Scientist: The target is UPF0102 protein CMI18_13130 from Opitutae: MNPLNPLRALRFFIEAISGRRNFLNLTASEKGRLGEREAERHLKKKGFRIVKRNWRKGHDEIDLICRDQETLVFVEVRTRKDKALVSGYHSVTPKKKRALLRVCKGYLRSRRKYVQHYRFDLVEVRWLEDGKVACLHYENVALFPNRSH

The starting nanobody, numbered sequentially along its chain, is: QVQLQESGGGLVQPGGSLRLSCAASGLTSSIFTMGWFRQAPGKEREFVAMIRTRYGSTDYADSVKGRFTISRDNGKNTVYLQMDSLKPEDTAVYYCAAANPYILGDVFPEFFDSWGQGTQVTVSS

Predicted starting complex, target first:
Amino acid sequence: MNPLNPLRALRFFIEAISGRRNFLNLTASEKGRLGEREAERHLKKKGFRIVKRNWRKGHDEIDLICRDQETLVFVEVRTRKDKALVSGYHSVTPKKKRALLRVCKGYLRSRRKYVQHYRFDLVEVRWLEDGKVACLHYENVALFPNRSH
Amino acid sequence: QVQLQESGGGLVQPGGSLRLSCAASGLTSSIFTMGWFRQAPGKEREFVAMIRTRYGSTDYADSVKGRFTISRDNGKNTVYLQMDSLKPEDTAVYYCAAANPYILGDVFPEFFDSWGQGTQVTVSS
Repeated sequence: MNPLNPLRALRFFIEAISGRRNFLNLTASEKGRLGEREAERHLKKKGFRIVKRNWRKGHDEIDLICRDQETLVFVEVRTRKDKALVSGYHSVTPKKKRALLRVCKGYLRSRRKYVQHYRFDLVEVRWLEDGKVACLHYENVALFPNRSH
Repeated sequence: QVQLQESGGGLVQPGGSLRLSCAASGLTSSIFTMGWFRQAPGKEREFVAMIRTRYGSTDYADSVKGRFTISRDNGKNTVYLQMDSLKPEDTAVYYCAAANPYILGDVFPEFFDSWGQGTQVTVSS
């Protein structure tokens, strides 16, 4: 007899009963946490390996640091509740871009070896009505000055 | 600035087959997802199938799974929709669509940046 993990069984049971997630009732912190989990799931399915989660330097944070084969990939995760136009990746403010640049460069400088191949990706998780969810993965979004892809 | 051109639509009897083609041109290096939607008269445009260009992974609407196959030219930005075991409810205008992001999970027309003009598929006895 294979014992079930009680926490996993409970989550599965809740999801089966509801048939969907109700995003409108979640706090901002819960939405962010669920969004990061969903983004991580999709990245692993694409073959990414997770290196760090929620890496910080000072007050700056990057949600995920991954490997896509030989390339180090910095990933910012954003959560939205609707099907609004895909131009959402253009809504990262200049202040946020500067913070992301600081933390990513901080990680690169902290490596003992020179990191030759790296990029910045944006993952947008959209929690939609009726429990539907989409993950929009934008590869190689501009962040690093004078860096081509 | 991606342009999409569909071809291959037509009239077919129930149980028949058609193969749709969609050729992409322009800034095709920015395309990471291509797919097909369809729209019957008086209905909303609905997802049919999509393919992610880098890895070739695919997703289908439940209503066409097992009957339709999306595929892609090797090294080209042309996708195909092989439609087998066609039914009258498959009658619609079929649109090719392309998007910059990889799209995972539930799929909606609003996620796509570029659209073809559509090709009519009619399934009737």

Colleague: Every structure and binding outcome here is computed, not measured.

Scientist: Would Glu110 to Lys, in the binder's CDR3, hurt its grip on the target?

Colleague: No, predicted binding holds steady. Glu110 only grazes the target's Lys83, while lysine forms a salt bridge with the target's Asp82. The new charge pair brings no clear gain, so the starting design remains the running best.

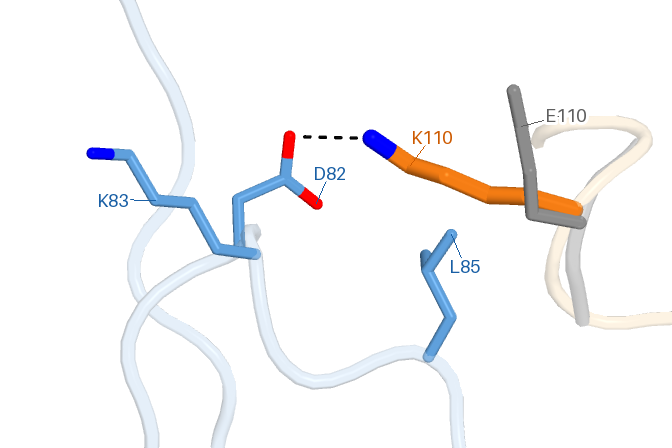
Glu110 to Lys near target Asp82 and Lys83, with the old side chain gray, the new one orange and target residues blue. Throughout, dashed lines are the polar contacts of just the one model drawn; only those that persist from model to model count as bonds in the text.

Scientist: Is Asp106 to Pro, also in CDR3, an upgrade?

Colleague: Yes, a predicted upgrade, and the new running best. Aspartate rests against the target's Lys132 and hydrogen-bonds to its Val133 backbone. Proline gives up that bonding but nestles against Leu128, Lys132 and Ala134. This strand surface seems to reward a compact nonpolar ring, which may also stiffen the loop.

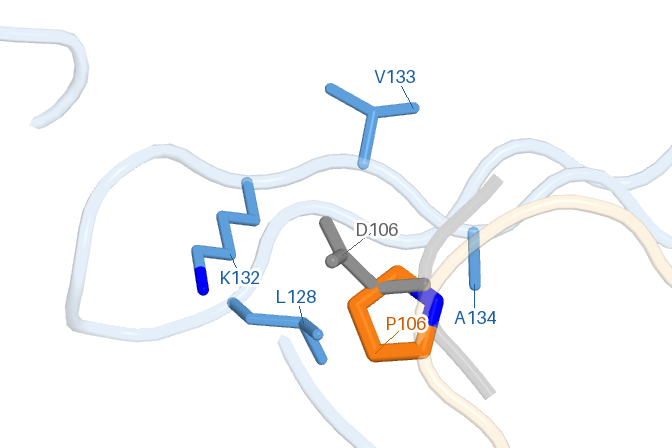
Asp106 to Pro beside target Leu128, Lys132, Val133 and Ala134.

Scientist: Does Phe108 to Pro, further along CDR3, make this a better binder?

Colleague: No, a much worse one in the predictions. Phenylalanine spans the target's Lys83 and Leu128, while proline reaches only Leu128. New contacts elsewhere, including a salt bridge from binder Arg54 to target Glu139, don't compensate. The aromatic ring's reach probably matters, so Phe108 stays.

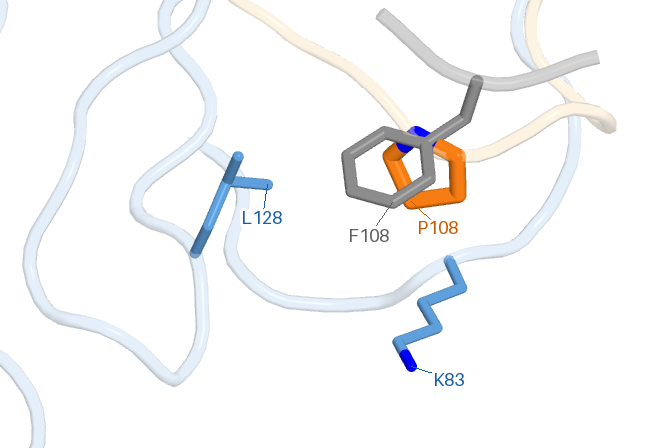
Phe108 to Pro beside target Lys83 and Leu128.

Scientist: What do Pro101 to Tyr and Pro106 to Leu, both in CDR3, do to binding?

Colleague: They weaken predicted binding, and neither is kept. Tyr101 meets the same target residues as proline, Leu136 and Tyr138. Leu106 keeps the target's Lys132 and adds Val133, but leaves Leu128 and Ala134. Binder Arg54 gains salt bridges to target Asp68 and Glu139 while nearing the like-charged Arg119. Lost packing at 106 is a plausible cause, but the edits aren't separated.

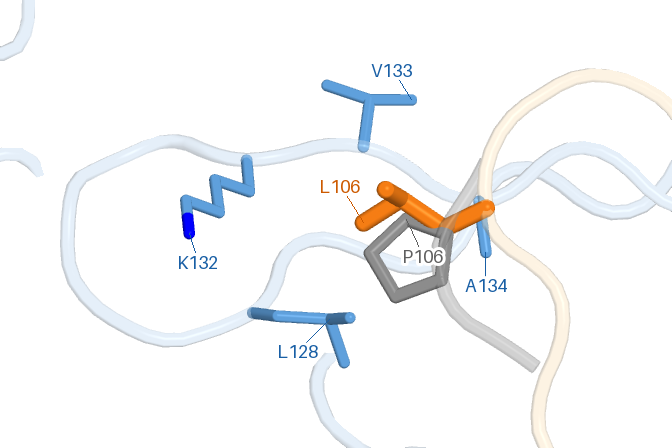
Pro106 to Leu beside target Leu128, Lys132, Val133 and Ala134.

Scientist: Would Pro101 to Thr on its own loosen the binder's hold?

Colleague: Yes, it is expected to weaken binding, so proline stays. Threonine retains the target's Leu136 and Tyr138 and even adds a hydrogen bond to the His137 backbone. The contacts don't explain the loss.

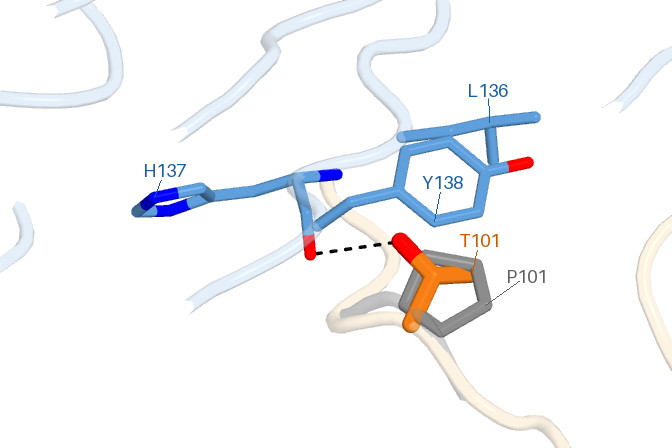
Pro101 to Thr beside target Leu136, His137 and Tyr138.

Scientist: Is Phe111 to Val, in CDR3, an upgrade?

Colleague: No, a large predicted downgrade, and it is dropped. Phenylalanine covers the target's Ala134 and Leu136, a nonpolar patch on a strand. With valine, the binder can't be placed reliably on the target. Valine is also hydrophobic, so I infer that size or ring shape matters here.

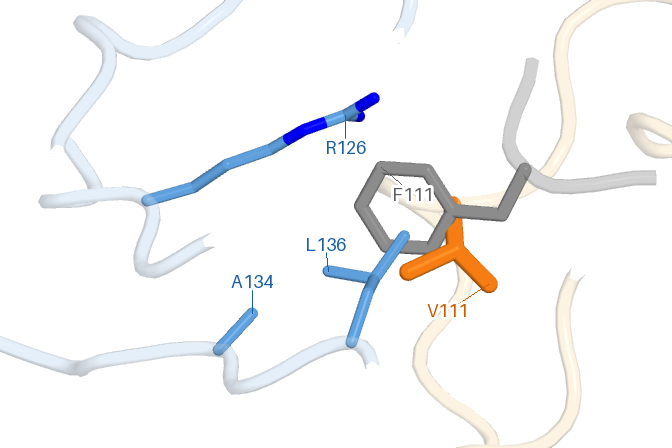
Phe111 to Val near target Arg126, Ala134 and Leu136.

Scientist: Does Pro101 to Lys make this a better binder?

Colleague: Yes, it is predicted to, and it becomes the running best. Like proline, lysine lies against the target's Leu136 and Tyr138, presumably through its hydrocarbon stem. The gains appear elsewhere: binder Arg54 forms a salt bridge with target Glu139, binder Tyr102 hydrogen-bonds to that same glutamate, and binder Ile103 meets target Leu136. The benefit may therefore be indirect.

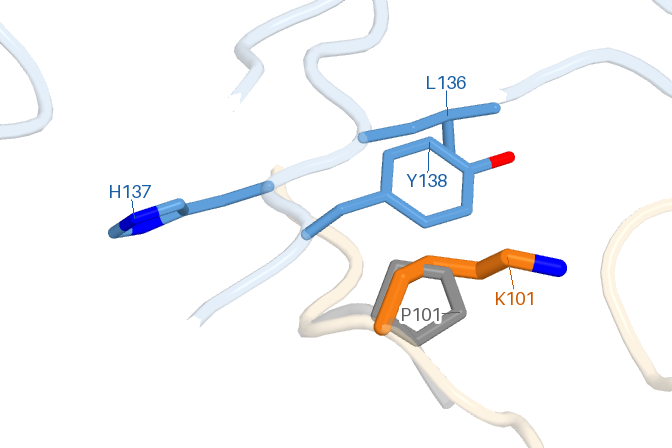
Pro101 to Lys beside target Leu136, His137 and Tyr138.

Scientist: What does Tyr102 to Arg, next door in CDR3, do to binding?

Colleague: It sharply weakens predicted binding, so tyrosine stays. Tyrosine touches the target's Lys46, His137 and Glu139. Arginine keeps the backbone hydrogen bond to His137 and forms a salt bridge with Glu139, but it packs less widely and puts a positive charge beside Lys46. A neutral aromatic ring apparently suits this spot between opposite charges better.

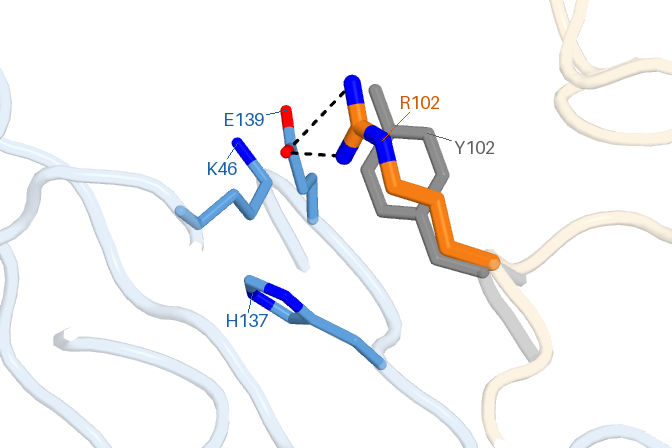
Tyr102 to Arg among target Lys46, His137 and Glu139.

Scientist: Would Phe32 to Gln in CDR1, together with Leu104 to Arg in CDR3, hurt the binder's grip?

Colleague: No, the pair improves predicted binding, and both join the running best. Gln32 touches the target's Glu139, as phenylalanine does. Arg104 keeps leucine's contact with target His42 and its backbone bond to Cys135, then adds a hydrogen bond to His42 and packing against Lys45, despite the like charge. Binder Tyr102 shifts from target Glu139 toward His42, while binder Tyr55 picks up Glu139. Closer engagement of the target's helix may help, but neither edit can take the credit alone.

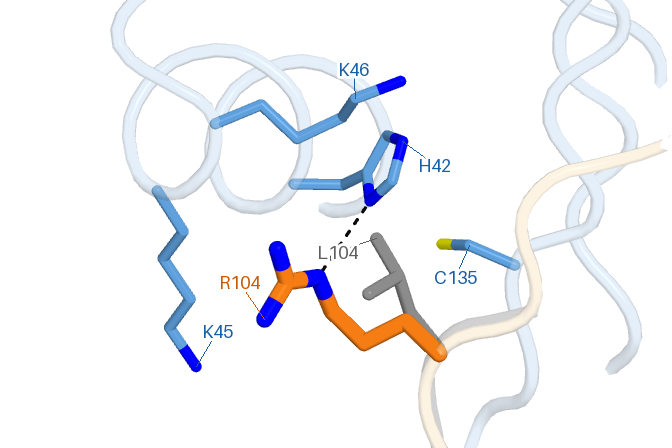
Leu104 to Arg beside target His42, Lys45, Lys46 and Cys135.

Scientist: Is Tyr55 to Arg in CDR2, combined with Phe111 to Ser, an upgrade?

Colleague: No, a steep downgrade in the predictions, with no dependable bound arrangement, so both are discarded. In the running best, Tyr55 leans on the target's Lys46 and hydrogen-bonds to Glu139, while Phe111 covers Lys83, Ala134 and Leu136. Shrinking 111 fits the valine result and could be enough by itself, leaving the effect of Arg55 uncertain.

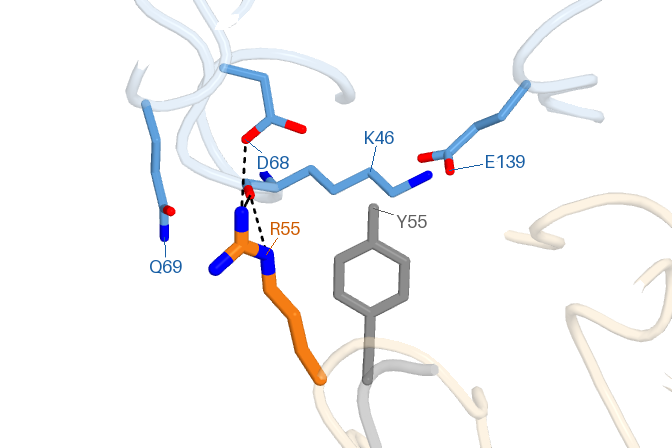
Tyr55 to Arg near target Lys46, Asp68 and Glu139.

Scientist: Does Pro106 to Ala make this a better binder?

Colleague: No, it is modelled as a worse one, and proline remains. Alanine restores the backbone hydrogen bond to the target's Val133 but loses the packing against Leu128, Lys132 and Ala134. As with aspartate, that bond seems worth less than the ring's fit.

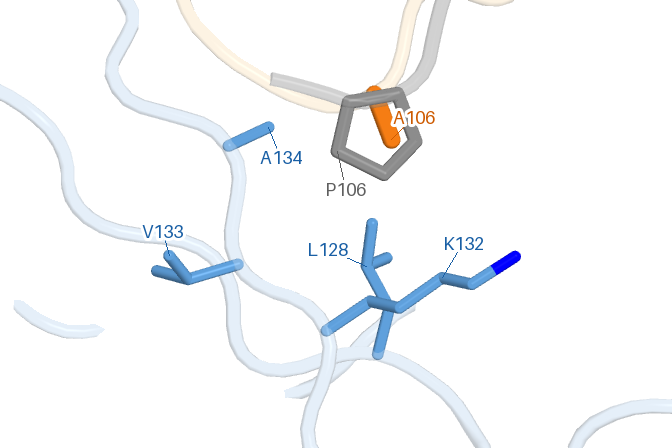
Pro106 to Ala beside target Leu128, Lys132, Val133 and Ala134.

Scientist: What do Tyr102 to Lys and Arg104 to Ile do together?

Colleague: They greatly weaken computed binding, and neither is carried forward. Both backbone bonds to the target's strand survive, but Lys102 trades the target's His42 and Lys46 for a salt bridge with Glu139. Ile104 still touches His42, without arginine's hydrogen bond or its reach to Lys45. Binder Tyr55 also loses its contacts with target Lys46 and Glu139. The blame can't be divided, though the result echoes the earlier arginine at 102.

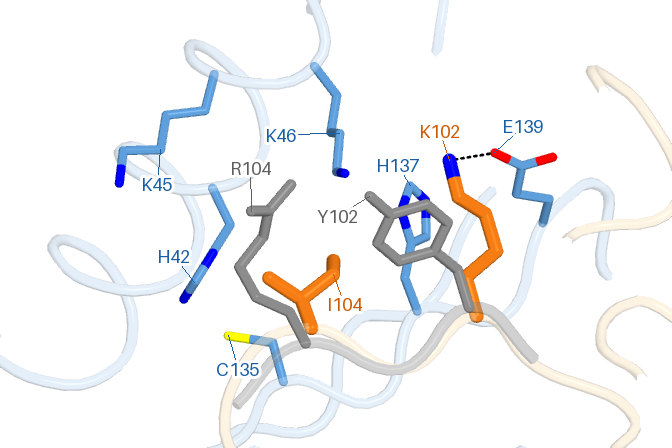
Arg104 to Ile and Tyr102 to Lys near target His42, Lys45, Lys46 and Glu139.

Scientist: Would changing Lys101 back to Pro hurt the binder's grip?

Colleague: No, predicted binding is about the same, and the running best keeps lysine. Both residues contact the target's Leu136 and Tyr138, with lysine also reaching Val86 and proline His137. Binder Gln32 gains a hydrogen bond to the target's His137 backbone, while binder Tyr55 stops packing against Glu139. Lysine's earlier advantage seems to depend on the surrounding sequence.

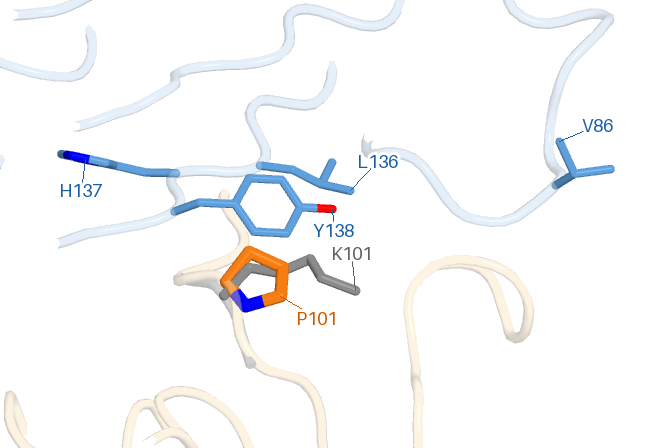
Lys101 to Pro beside target Val86, Leu136, His137 and Tyr138.

Scientist: Is Gly105 to Pro, in CDR3, an upgrade?

Colleague: No, a major predicted downgrade, so glycine stays. Glycine only brushes the target's Val133 and Ala134, and proline makes no lasting contact. The neighboring binder Arg104, however, leaves target His42 and Lys45 for a salt bridge with Glu38. Glycine probably permits a backbone shape that proline's ring forbids.

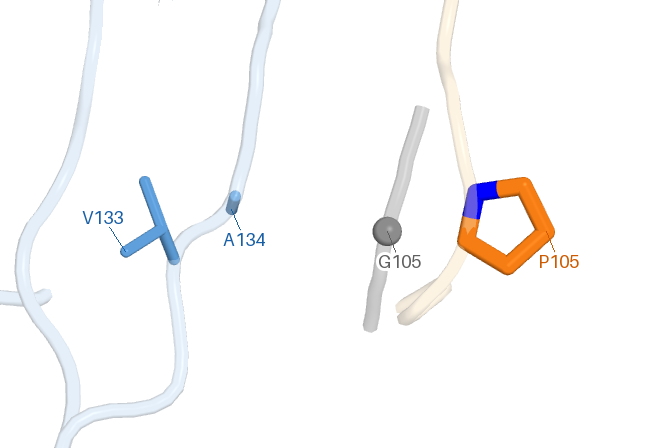
Gly105 to Pro near target Val133 and Ala134.

Scientist: Does Asn100 to Val, in CDR3, make this a better binder?

Colleague: No, predicted binding is worse, and asparagine is retained. Both side chains touch the target's Tyr138, so the contacts offer no explanation. Asparagine might help shape the loop, but that is a guess.

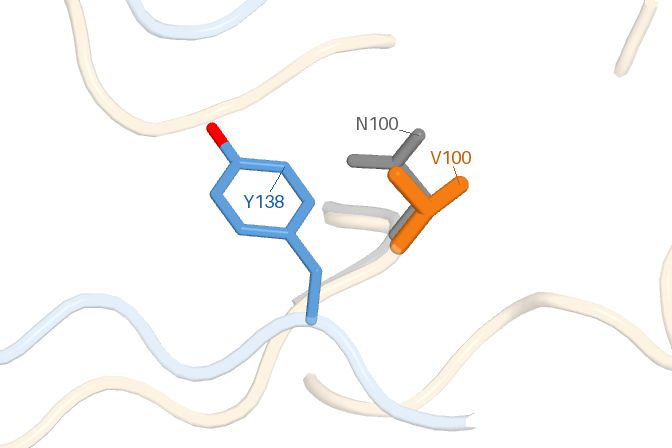
Asn100 to Val beside target Tyr138.

Scientist: What do Lys101 to Glu and Ile103 to Val, both in CDR3, do to binding?

Colleague: They are predicted to weaken it severely, leaving no trustworthy model of the complex, and both are dropped. Lys101 had covered the target's Val86, Leu136 and Tyr138, and Ile103 had touched Leu136. A negative charge on this largely nonpolar surface could be costly, as could a shorter side chain at 103. Their effects can't be separated.

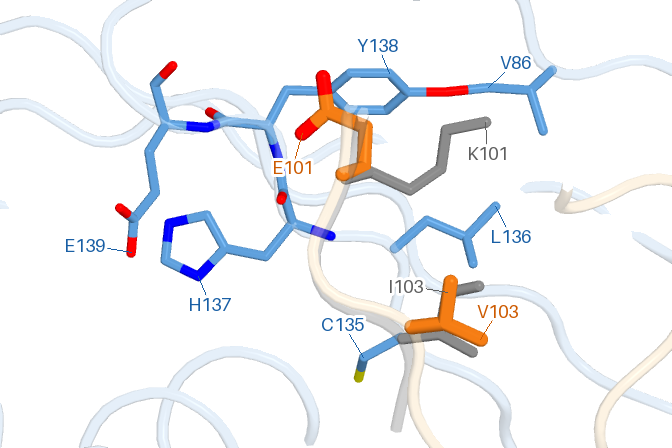
Lys101 to Glu and Ile103 to Val, overlaid on the earlier design's pose, near target Val86, Leu136 and Tyr138.

Scientist: Which design is best overall?

Colleague: The one carrying Asp106 to Pro, Pro101 to Lys, Phe32 to Gln and Leu104 to Arg. Its predicted binding is far better than the starting design's, and its interface is modelled with confidence.

Its sequence is: QVQLQESGGGLVQPGGSLRLSCAASGLTSSIQTMGWFRQAPGKEREFVAMIRTRYGSTDYADSVKGRFTISRDNGKNTVYLQMDSLKPEDTAVYYCAAANKYIRGPVFPEFFDSWGQGTQVTVSS

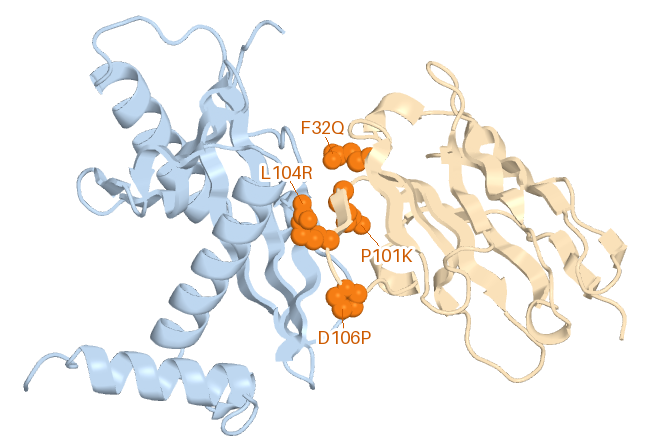
The whole final complex, with the target pale blue, the binder pale orange and side chains that differ from the start as orange spheres.

Scientist: So what does this target want from a binder?

Colleague: The predictions favor a CDR3 that runs along the target's strand, with binder positions 102 and 104 making backbone hydrogen bonds to His137 and Cys135. They favor phenylalanines at 108 and 111 and proline at 106 to cover the target's Leu128, Ala134 and Leu136, with glycine at 105 and asparagine at 100. Position 101 takes lysine or proline.

Toward the target's helix, they favor a neutral aromatic, Tyr102, against His42 and Lys46. Arg104 reaches His42 and Lys45, though it is supported only in combination with Gln32. Binder Arg54 and Tyr55 supply polar contacts to target Glu139.

They argue against shrinking the phenylalanines, putting proline at 105 or placing a positive charge at 102. Above all, they discourage giving up close packing for an extra salt bridge or hydrogen bond.